# Substitutions in a minibinder against a bacterial transcriptional activator domain

The surface that the binder covered combined exposed hydrophobic side chains, acidic groups and accessible backbone carbonyls, spread over helices and their adjoining loops. It belonged to a bacterial transcriptional activator domain-containing protein from unclassified Bacteroidota, and the sequence used may represent a single domain.

Target: MGLFQEIELQAQQDTDPQSLLSLIDQLSTLIAQSDEPVNMLRLRAAIWVKLDEKGKAINDYREMLILNPEDEEAATQIQYLQTILRYNNTDIYANPNTNMDPWLE

Starting minibinder, 85 residues: SNPMSEALKQRVIDLLIEMQEKVSPDLQSTVRAFRLRFKKPLRQNDIEKAMEAQEDLLAYFRPLPDYEVVKDIIENIKETLEMLQ

In silico complex, binder last:
């Protein structure tokens, strides 16, 4: 079993943020050395999603689209994550008193 | 394979390496991803696909401030690919 497959297995089971960040560091080294990094980028994006780093996940999916503009999965994941980010911001603005006491403004 | 054709393919890769060195640090991985995208079409002599990659490269960088630094490189890639057609 190669190093990528070991990282993939650990990422499926691991929920600890520090362990997930360590996997990202190892994966980033592999990505930098690879001529075909699409599967590694997909895994890194999935780990960023587990860490609730949607912006970083989107960045990895965007690199996948650069490598292959016909990557429908990457395009779908970007749209999905952007929709969640926009929807969460709408919930914040729908309750305008969530920020601060108006008297402090 | 044709030595002139292989020299022109290598020139495309060399231009992308030069571009990668000139863009701001936050764009270096993006240029590397484009460089990887060019490798398979060039190896397969699929110049039409390589031209599509060049069109996407131009579209990606044209709205960015870095375009002023790299626009001649992007055009040189196009011209080199046209010599391969």
């Amino acid at each position: 079993m190669g190093l990528f497959q070991e990282i993939e297995l650990q990422a499926q089971q691991d929920t600890d943020p520090q362990s997930l960040l360590s996997l990202i560091d190892q994966l980033s080294t592999l990505i930098a050395q690879s001529d075909e990094p699409v599967n590694m980028l997909r895994l890194r994006a999935a780990i960023w999603v587990k860490l609730d780093e949607k912006g970083k996940a989107i960045n990895d999916y965007r690199e996948m689209l650069i490598l292959n503009p016909e990557d429908e999965e990457a395009a779908t994941q970007i749209q999905y994550l952007q929709t969640i980010l926009r929807y969460n911001n709408t919930d914040i603005y729908a309750n305008p008193n969530t920020n601060m006491d108006p008297w402090l403004e | 394979s044709n030595p002139m054709s292989e020299a022109l393919k290598q020139r495309v890769i060399d231009l992308l390496i030069e571009m990668q060195e000139k863009v701001s640090p936050d764009l270096q991985s993006t240029v590397r991803a484009f460089r990887l995208r060019f490798k398979k079409p060039l190896r397969q002599n699929d110049i039409e696909k390589a031209m599509e990659a060049q069109e996407d490269l131009l579209a990606y960088f044209r709205p960015l401030p870095d375009y002023e630094v790299v626009k001649d490189i992007i055009e040189n890639i196009k011209e080199t690919l046209e010599m391969l057609q």

All structures and binding outcomes here were computational estimates, and none was measured.

The binder presented its second helix to the target. Its S29, T30, A33, F34 and R37 met the target stretch from E63 to P69, while R32 and K39 met the stretch from I31 to P37, and L36 bridged the two. Each design was made from, and compared with, the best one so far, called the current lead. Substituted positions always refer to the binder.

## Design 1: F to L at position 34

The F to L substitution at position 34 looked like a large step backward in predicted binding. F34 had packed against the target's I66, and with leucine no reliable complex emerged. The smaller, branched side chain may have been a poor replacement for a broad aromatic face.

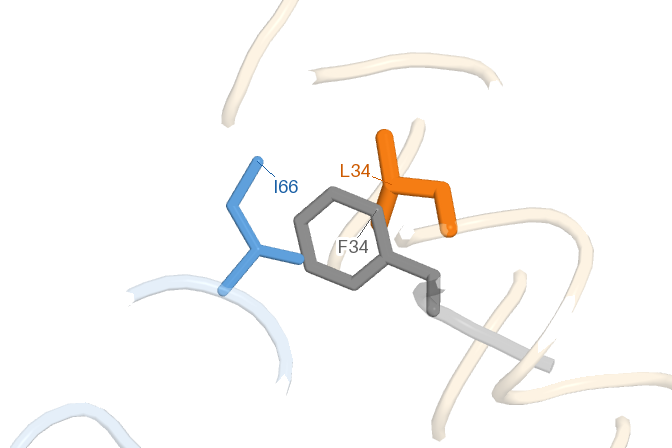
F to L at position 34 beside target I66, with the old side chain gray, the new one orange and target residues blue. Here and below, any dashes link polar atoms that lie close in one sampled model; the text counts only contacts that most of the models share.

## Design 2: A to V at position 33

The prediction marked A to V at position 33 as affinity-enhancing. Valine kept alanine's contacts with target I66 and L67 and also reached E63, although binder T30 stopped packing on I66. Its two extra methyl groups probably filled the space against the target helix more completely. This design became the current lead.

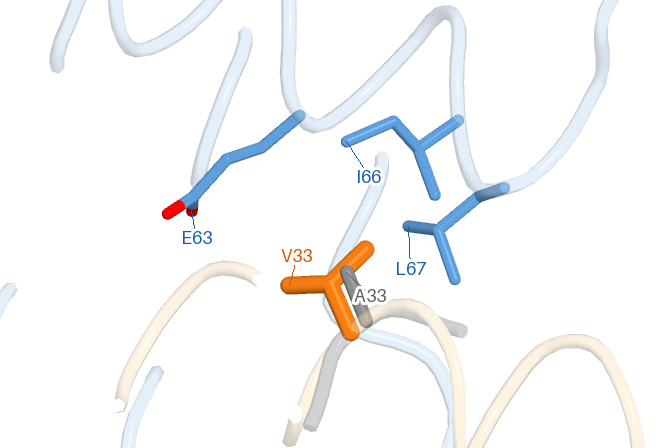
A to V at position 33, with target E63, I66 and L67.

## Design 3: L to R at position 36

Predicted binding worsened sharply with L to R at position 36. Leucine had rested on target D35, P37 and L67. Arginine instead hydrogen-bonded to the backbone of target I31 and A32, which binder R32 no longer did. Binder K40 gained a salt bridge to target E36 and T30 regained I66, but these apparently could not repay the lost packing.

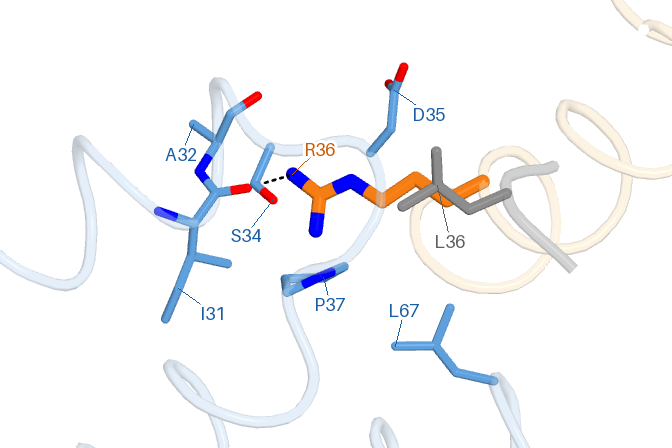
L to R at position 36, with target I31, A32, S34, D35, P37 and L67.

## Design 4: L to P at position 36

With L to P at position 36, modelled binding was much worse, and no dependable pose was found. Proline lacks both leucine's reach and a backbone amide hydrogen, so it probably sacrificed the packing and disturbed the helix.

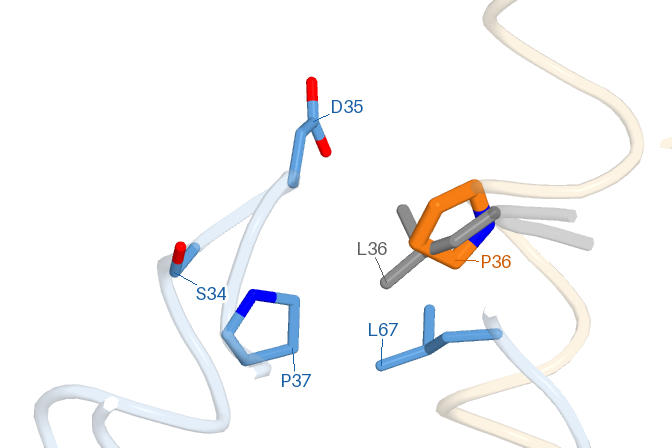
L to P at position 36, with target S34, D35, P37 and L67.

## Design 5: K to H at position 39

The K to H substitution at position 39 was classified computationally as strongly affinity-reducing. Lysine, salt-bridged to target D35 at the start, only grazed it in the current lead, and histidine made no lasting contact. So faint a contact hardly explained the loss, though a shorter, mostly neutral side chain might have forfeited longer-range attraction.

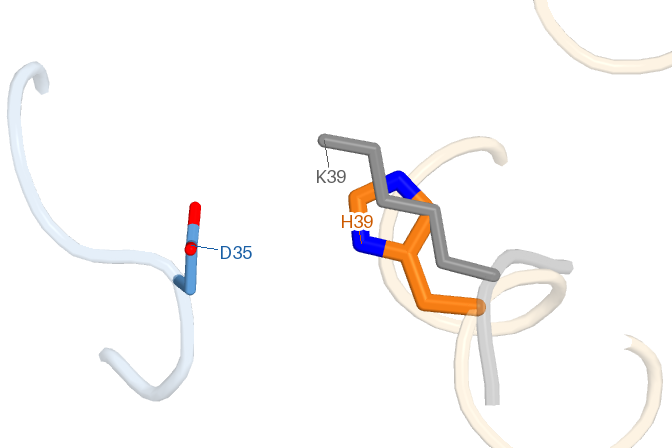
K to H at position 39, with target D35.

## Design 6: R to M at position 37

Relative to the current lead, R to M at position 37 greatly weakened the predicted association. Arginine had hydrogen-bonded to the backbone of target I66 and lain against L67 and P69. Methionine, whose side chain cannot donate that bond, left the binder without a credible placement.

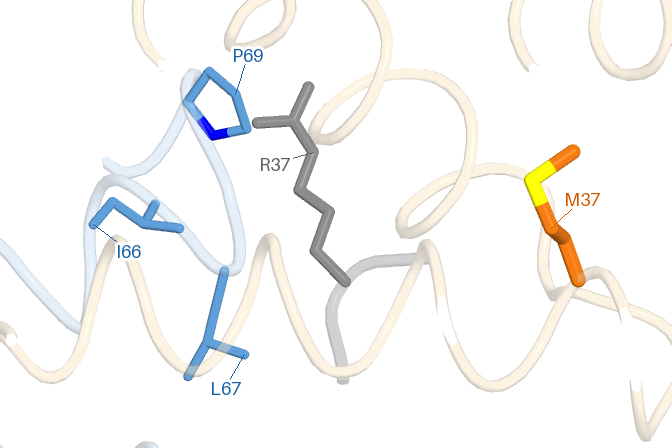
R to M at position 37, overlaid on the earlier pose, with target I66, L67 and P69.

## Design 7: L to E at position 36 and D to E at position 56

Together, L to E at position 36 and D to E at position 56 looked like a major setback in predicted binding. No pose could be trusted. Glutamate at 36 would bring negative charge toward target D35 and the nonpolar P37 and L67, whereas D56, on the binder's third helix, had only brushed target P69. The first substitution was the likelier cause, but the two were not separated.

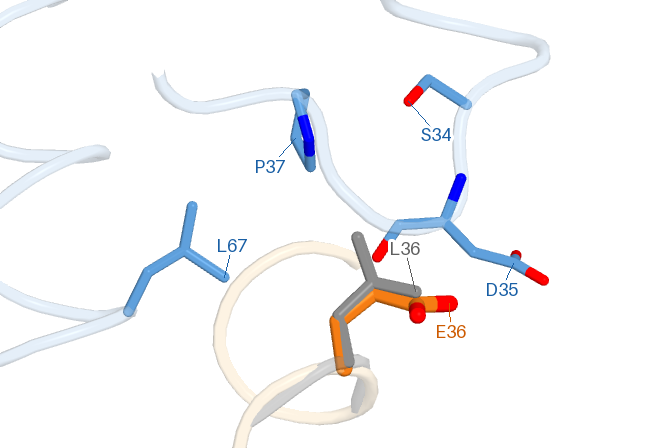
L to E at position 36, overlaid on the earlier pose, with target S34, D35, P37 and L67.

## Design 8: R to K at position 37

The calculation labelled R to K at position 37 as strongly affinity-reducing. Lysine kept the hydrogen bond to the target's I66 backbone and packed on that residue, but lost L67 and P69. Charge and a donor were thus insufficient, suggesting that arginine's reach and flat guanidinium group also mattered.

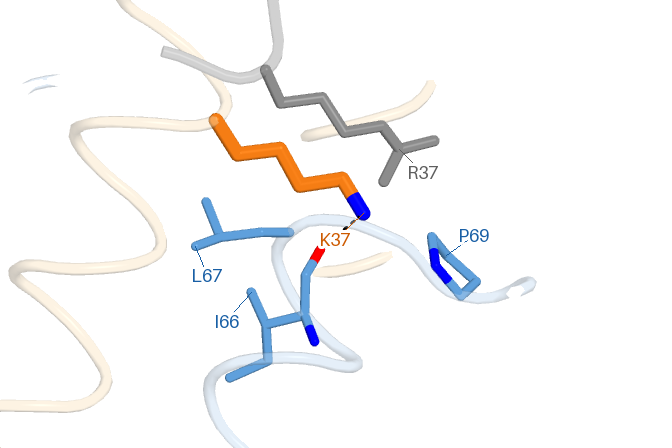
R to K at position 37, with target I66, L67 and P69.

## Design 9: R to S at position 32 and R to M at position 37

Computed binding fell steeply with R to S at position 32 and R to M at position 37. R32 had packed on target A32 and hydrogen-bonded to the backbone of I31, A32 and S34. With both arginines gone, no convincing complex formed. Methionine at 37 had done the same alone, so serine's effect remained unknown.

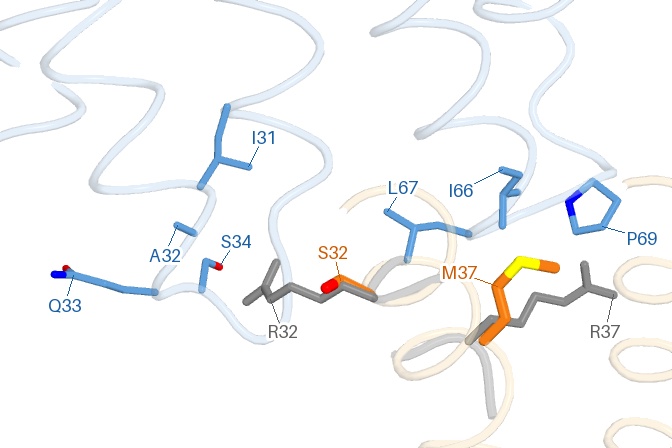
R to S at position 32 and R to M at position 37, overlaid on the earlier pose, with target I31, A32, Q33, S34, I66, L67 and P69.

## Design 10: S to E at position 29 and R to K at position 32

With S to E at position 29 and R to K at position 32, predicted binding was better. Glutamate traded serine's hydrogen bond to target E63 for a salt bridge with R44 and packing on I31 and E63, despite lying near the like charges of D60 and E63. Lysine kept arginine's backbone bonds but not its packing on target A32. Binder T30 gained a hydrogen bond to E63, while R37 lost contact with L67.

The salt bridge was a plausible source of the gain, although neither substitution was tested alone. Both entered the current lead.

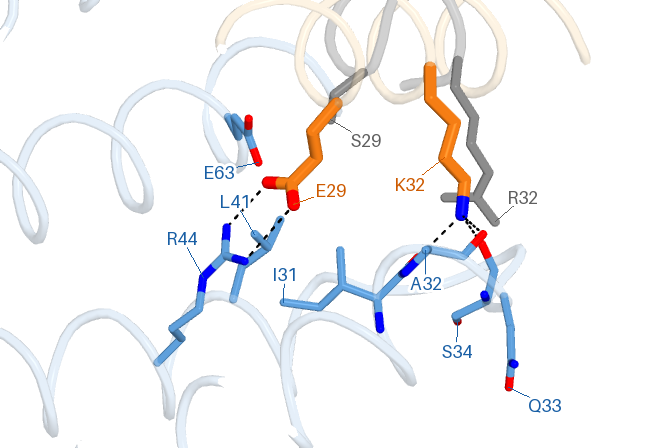
S to E at position 29 and R to K at position 32, with target I31, A32, Q33, S34, L41, R44 and E63.

## Design 11: K to E at position 32

The K to E substitution at position 32 was predicted to be strongly affinity-reducing. The backbone hydrogen bonds vanished, leaving a glancing contact with target A32. The binder shifted, and its E29 lost target I31 while T30 lost its bond to E63. A carboxylate was probably unwelcome beside the partially negative carbonyl oxygens at this helix end.

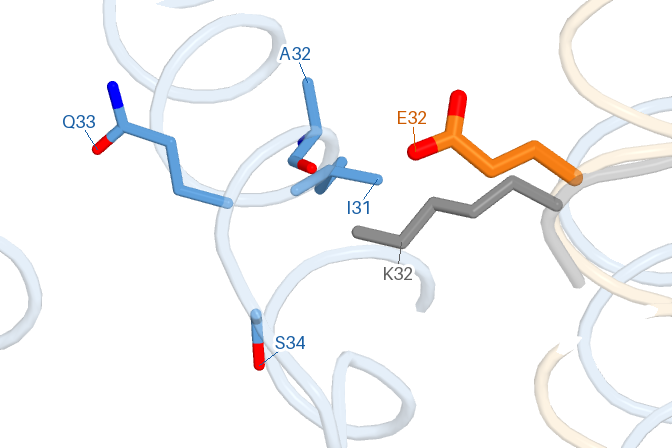
K to E at position 32, with target I31, A32, Q33 and S34.

## Design 12: L to M at position 36

Against the current lead, L to M at position 36 markedly weakened the modelled association. Methionine skimmed target I31, A32, S34, D35, P37 and L67 without packing firmly. Binder E29 lost its R44 salt bridge and I31 contact, although R37 regained L67 and K40 paired with target E36. Leucine's branched shape seemed to matter beyond its hydrophobicity.

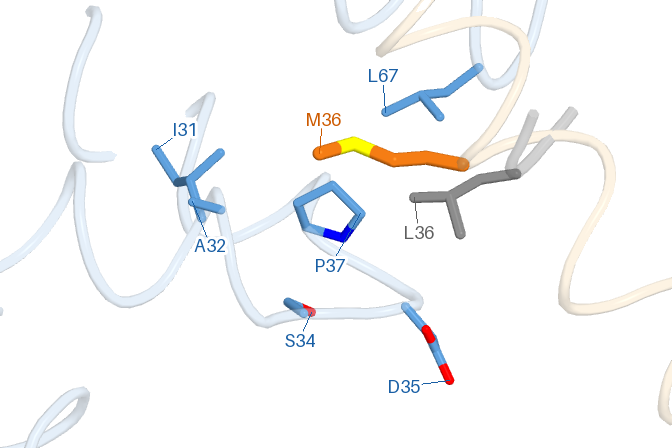
L to M at position 36, with target I31, A32, S34, D35, P37 and L67.

## Design 13: K to F at position 32

The K to F substitution at position 32 looked like an improvement in predicted binding. Phenylalanine gave up lysine's backbone hydrogen bonds and packed on target A32. Exposed hydrogen bonds compete with water, so covering a small nonpolar patch may have been worth more. The loss with glutamate therefore probably reflected more than missing bonds. This design became the current lead.

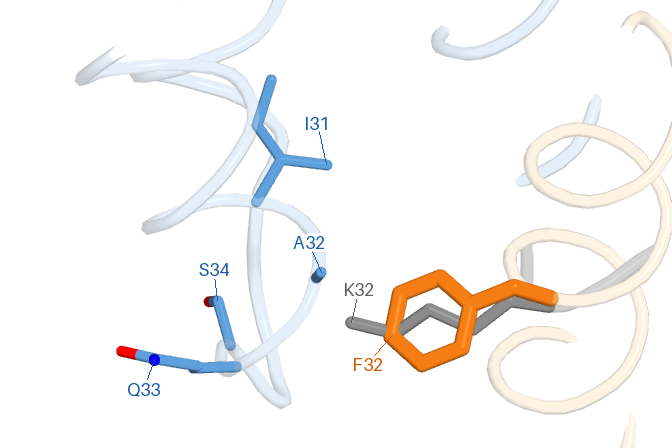
K to F at position 32, with target I31, A32, Q33 and S34.

## Design 14: T to V at position 30 and F to L at position 32

The pairing of T to V at position 30 with F to L at position 32 registered as strongly affinity-reducing in the prediction. T30 had lightly touched target E63 and I66, and F32 had covered A32. The variant had no reliable pose. Removing the hydroxyl, the ring or both could have been responsible.

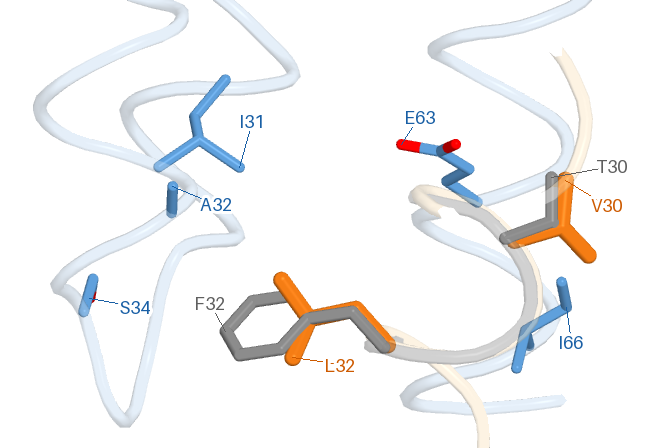
T to V at position 30 and F to L at position 32, overlaid on the earlier pose, with target I31, A32, S34, E63 and I66.

## Design 15: L to Y at position 36

Expected binding deteriorated greatly with L to Y at position 36, and the binder found no settled position. Tyrosine's long, rigid ring probably did not fit where leucine had nestled among target D35, P37 and L67.

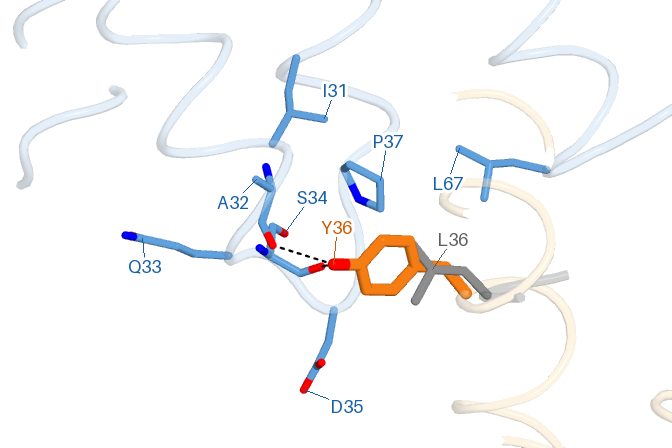
L to Y at position 36, with target I31, A32, Q33, S34, D35, P37 and L67.

## Design 16: V to A at position 33 and F to W at position 34

With V to A at position 33 and F to W at position 34, computed binding was far worse. Alanine touched only target I66, losing valine's contacts with E63 and L67, while tryptophan packed on I66 as phenylalanine had. Reversing an earlier gain probably contributed, but tryptophan's share could not be isolated.

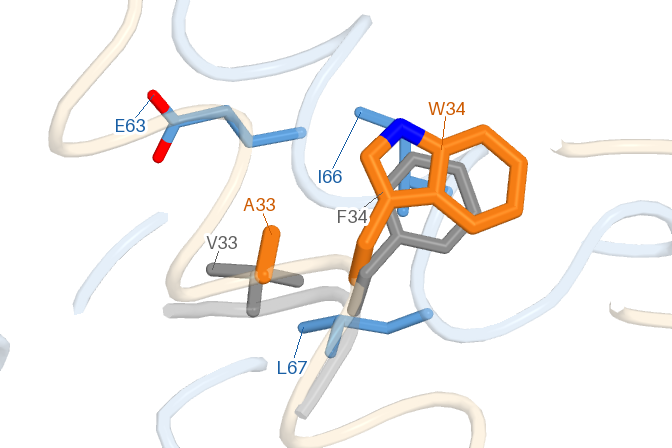
V to A at position 33 and F to W at position 34, with target E63, I66 and L67.

## Design 17: F to M at position 34

The model classed F to M at position 34 as strongly affinity-reducing. Methionine still packed on target I66, so the contacts did not explain the loss. As with leucine, an aliphatic chain may have supported the interface less well than the ring.

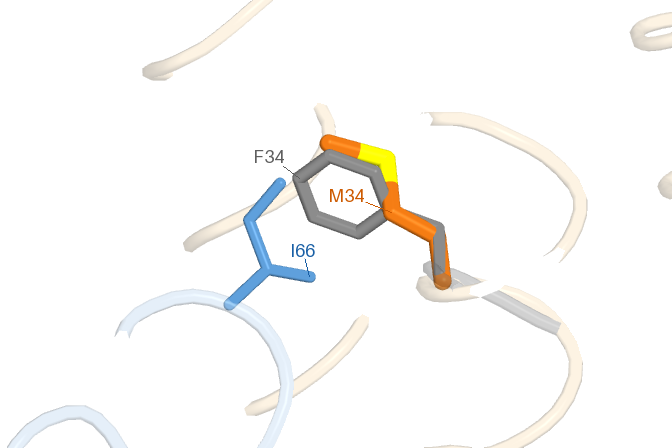
F to M at position 34, with target I66.

## Design 18: F to W at position 34 and L to A at position 36

Compared with the current lead, F to W at position 34 with L to A at position 36 severely weakened the predicted association. No trustworthy pose remained. Alanine was probably too short to span target P37 and L67, and tryptophan added bulk beside I66, but their effects were inseparable.

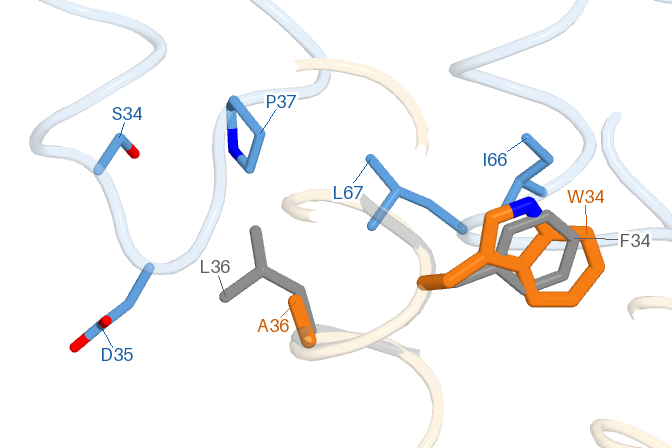
F to W at position 34 and L to A at position 36, overlaid on the earlier pose, with target S34, D35, P37, I66 and L67.

## The final design

Design 13 was the best overall, with a confidently modelled interface and far better predicted binding than the start. It carried S to E at position 29, R to F at position 32 (by way of K) and A to V at position 33.

Final sequence: SNPMSEALKQRVIDLLIEMQEKVSPDLQETVFVFRLRFKKPLRQNDIEKAMEAQEDLLAYFRPLPDYEVVKDIIENIKETLEMLQ

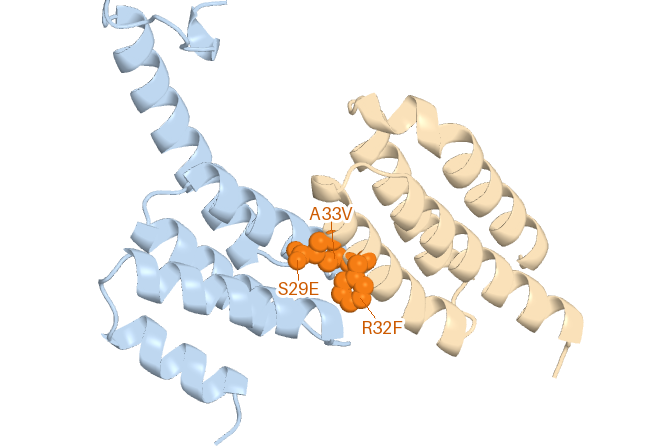
The final complex, with the target pale blue, the binder pale orange and side chains that differ from the start shown as orange spheres.

## What the target wanted from a binder

The predictions favored a closely fitted hydrophobic center on the binder's second helix: valine at 33 against target E63, I66 and L67, phenylalanine at 34 against I66, and leucine at 36 against D35, P37 and L67. Y60, on the binder's third helix, also packed on I66 but was never varied.

Around that center, they favored arginine at 37 for the target's I66 backbone and P69, lysine at 39 near D35, and phenylalanine at 32 over A32. Glutamate at 29 paired with target R44, though its benefit was seen only alongside another substitution.

They disfavored negative charge at 32, aliphatic replacements at 34, histidine at 39 and every alternative tried at 36 and 37. Even conservative substitutions carried large predicted costs at those last two positions, suggesting that this surface selected for shape as well as chemical class.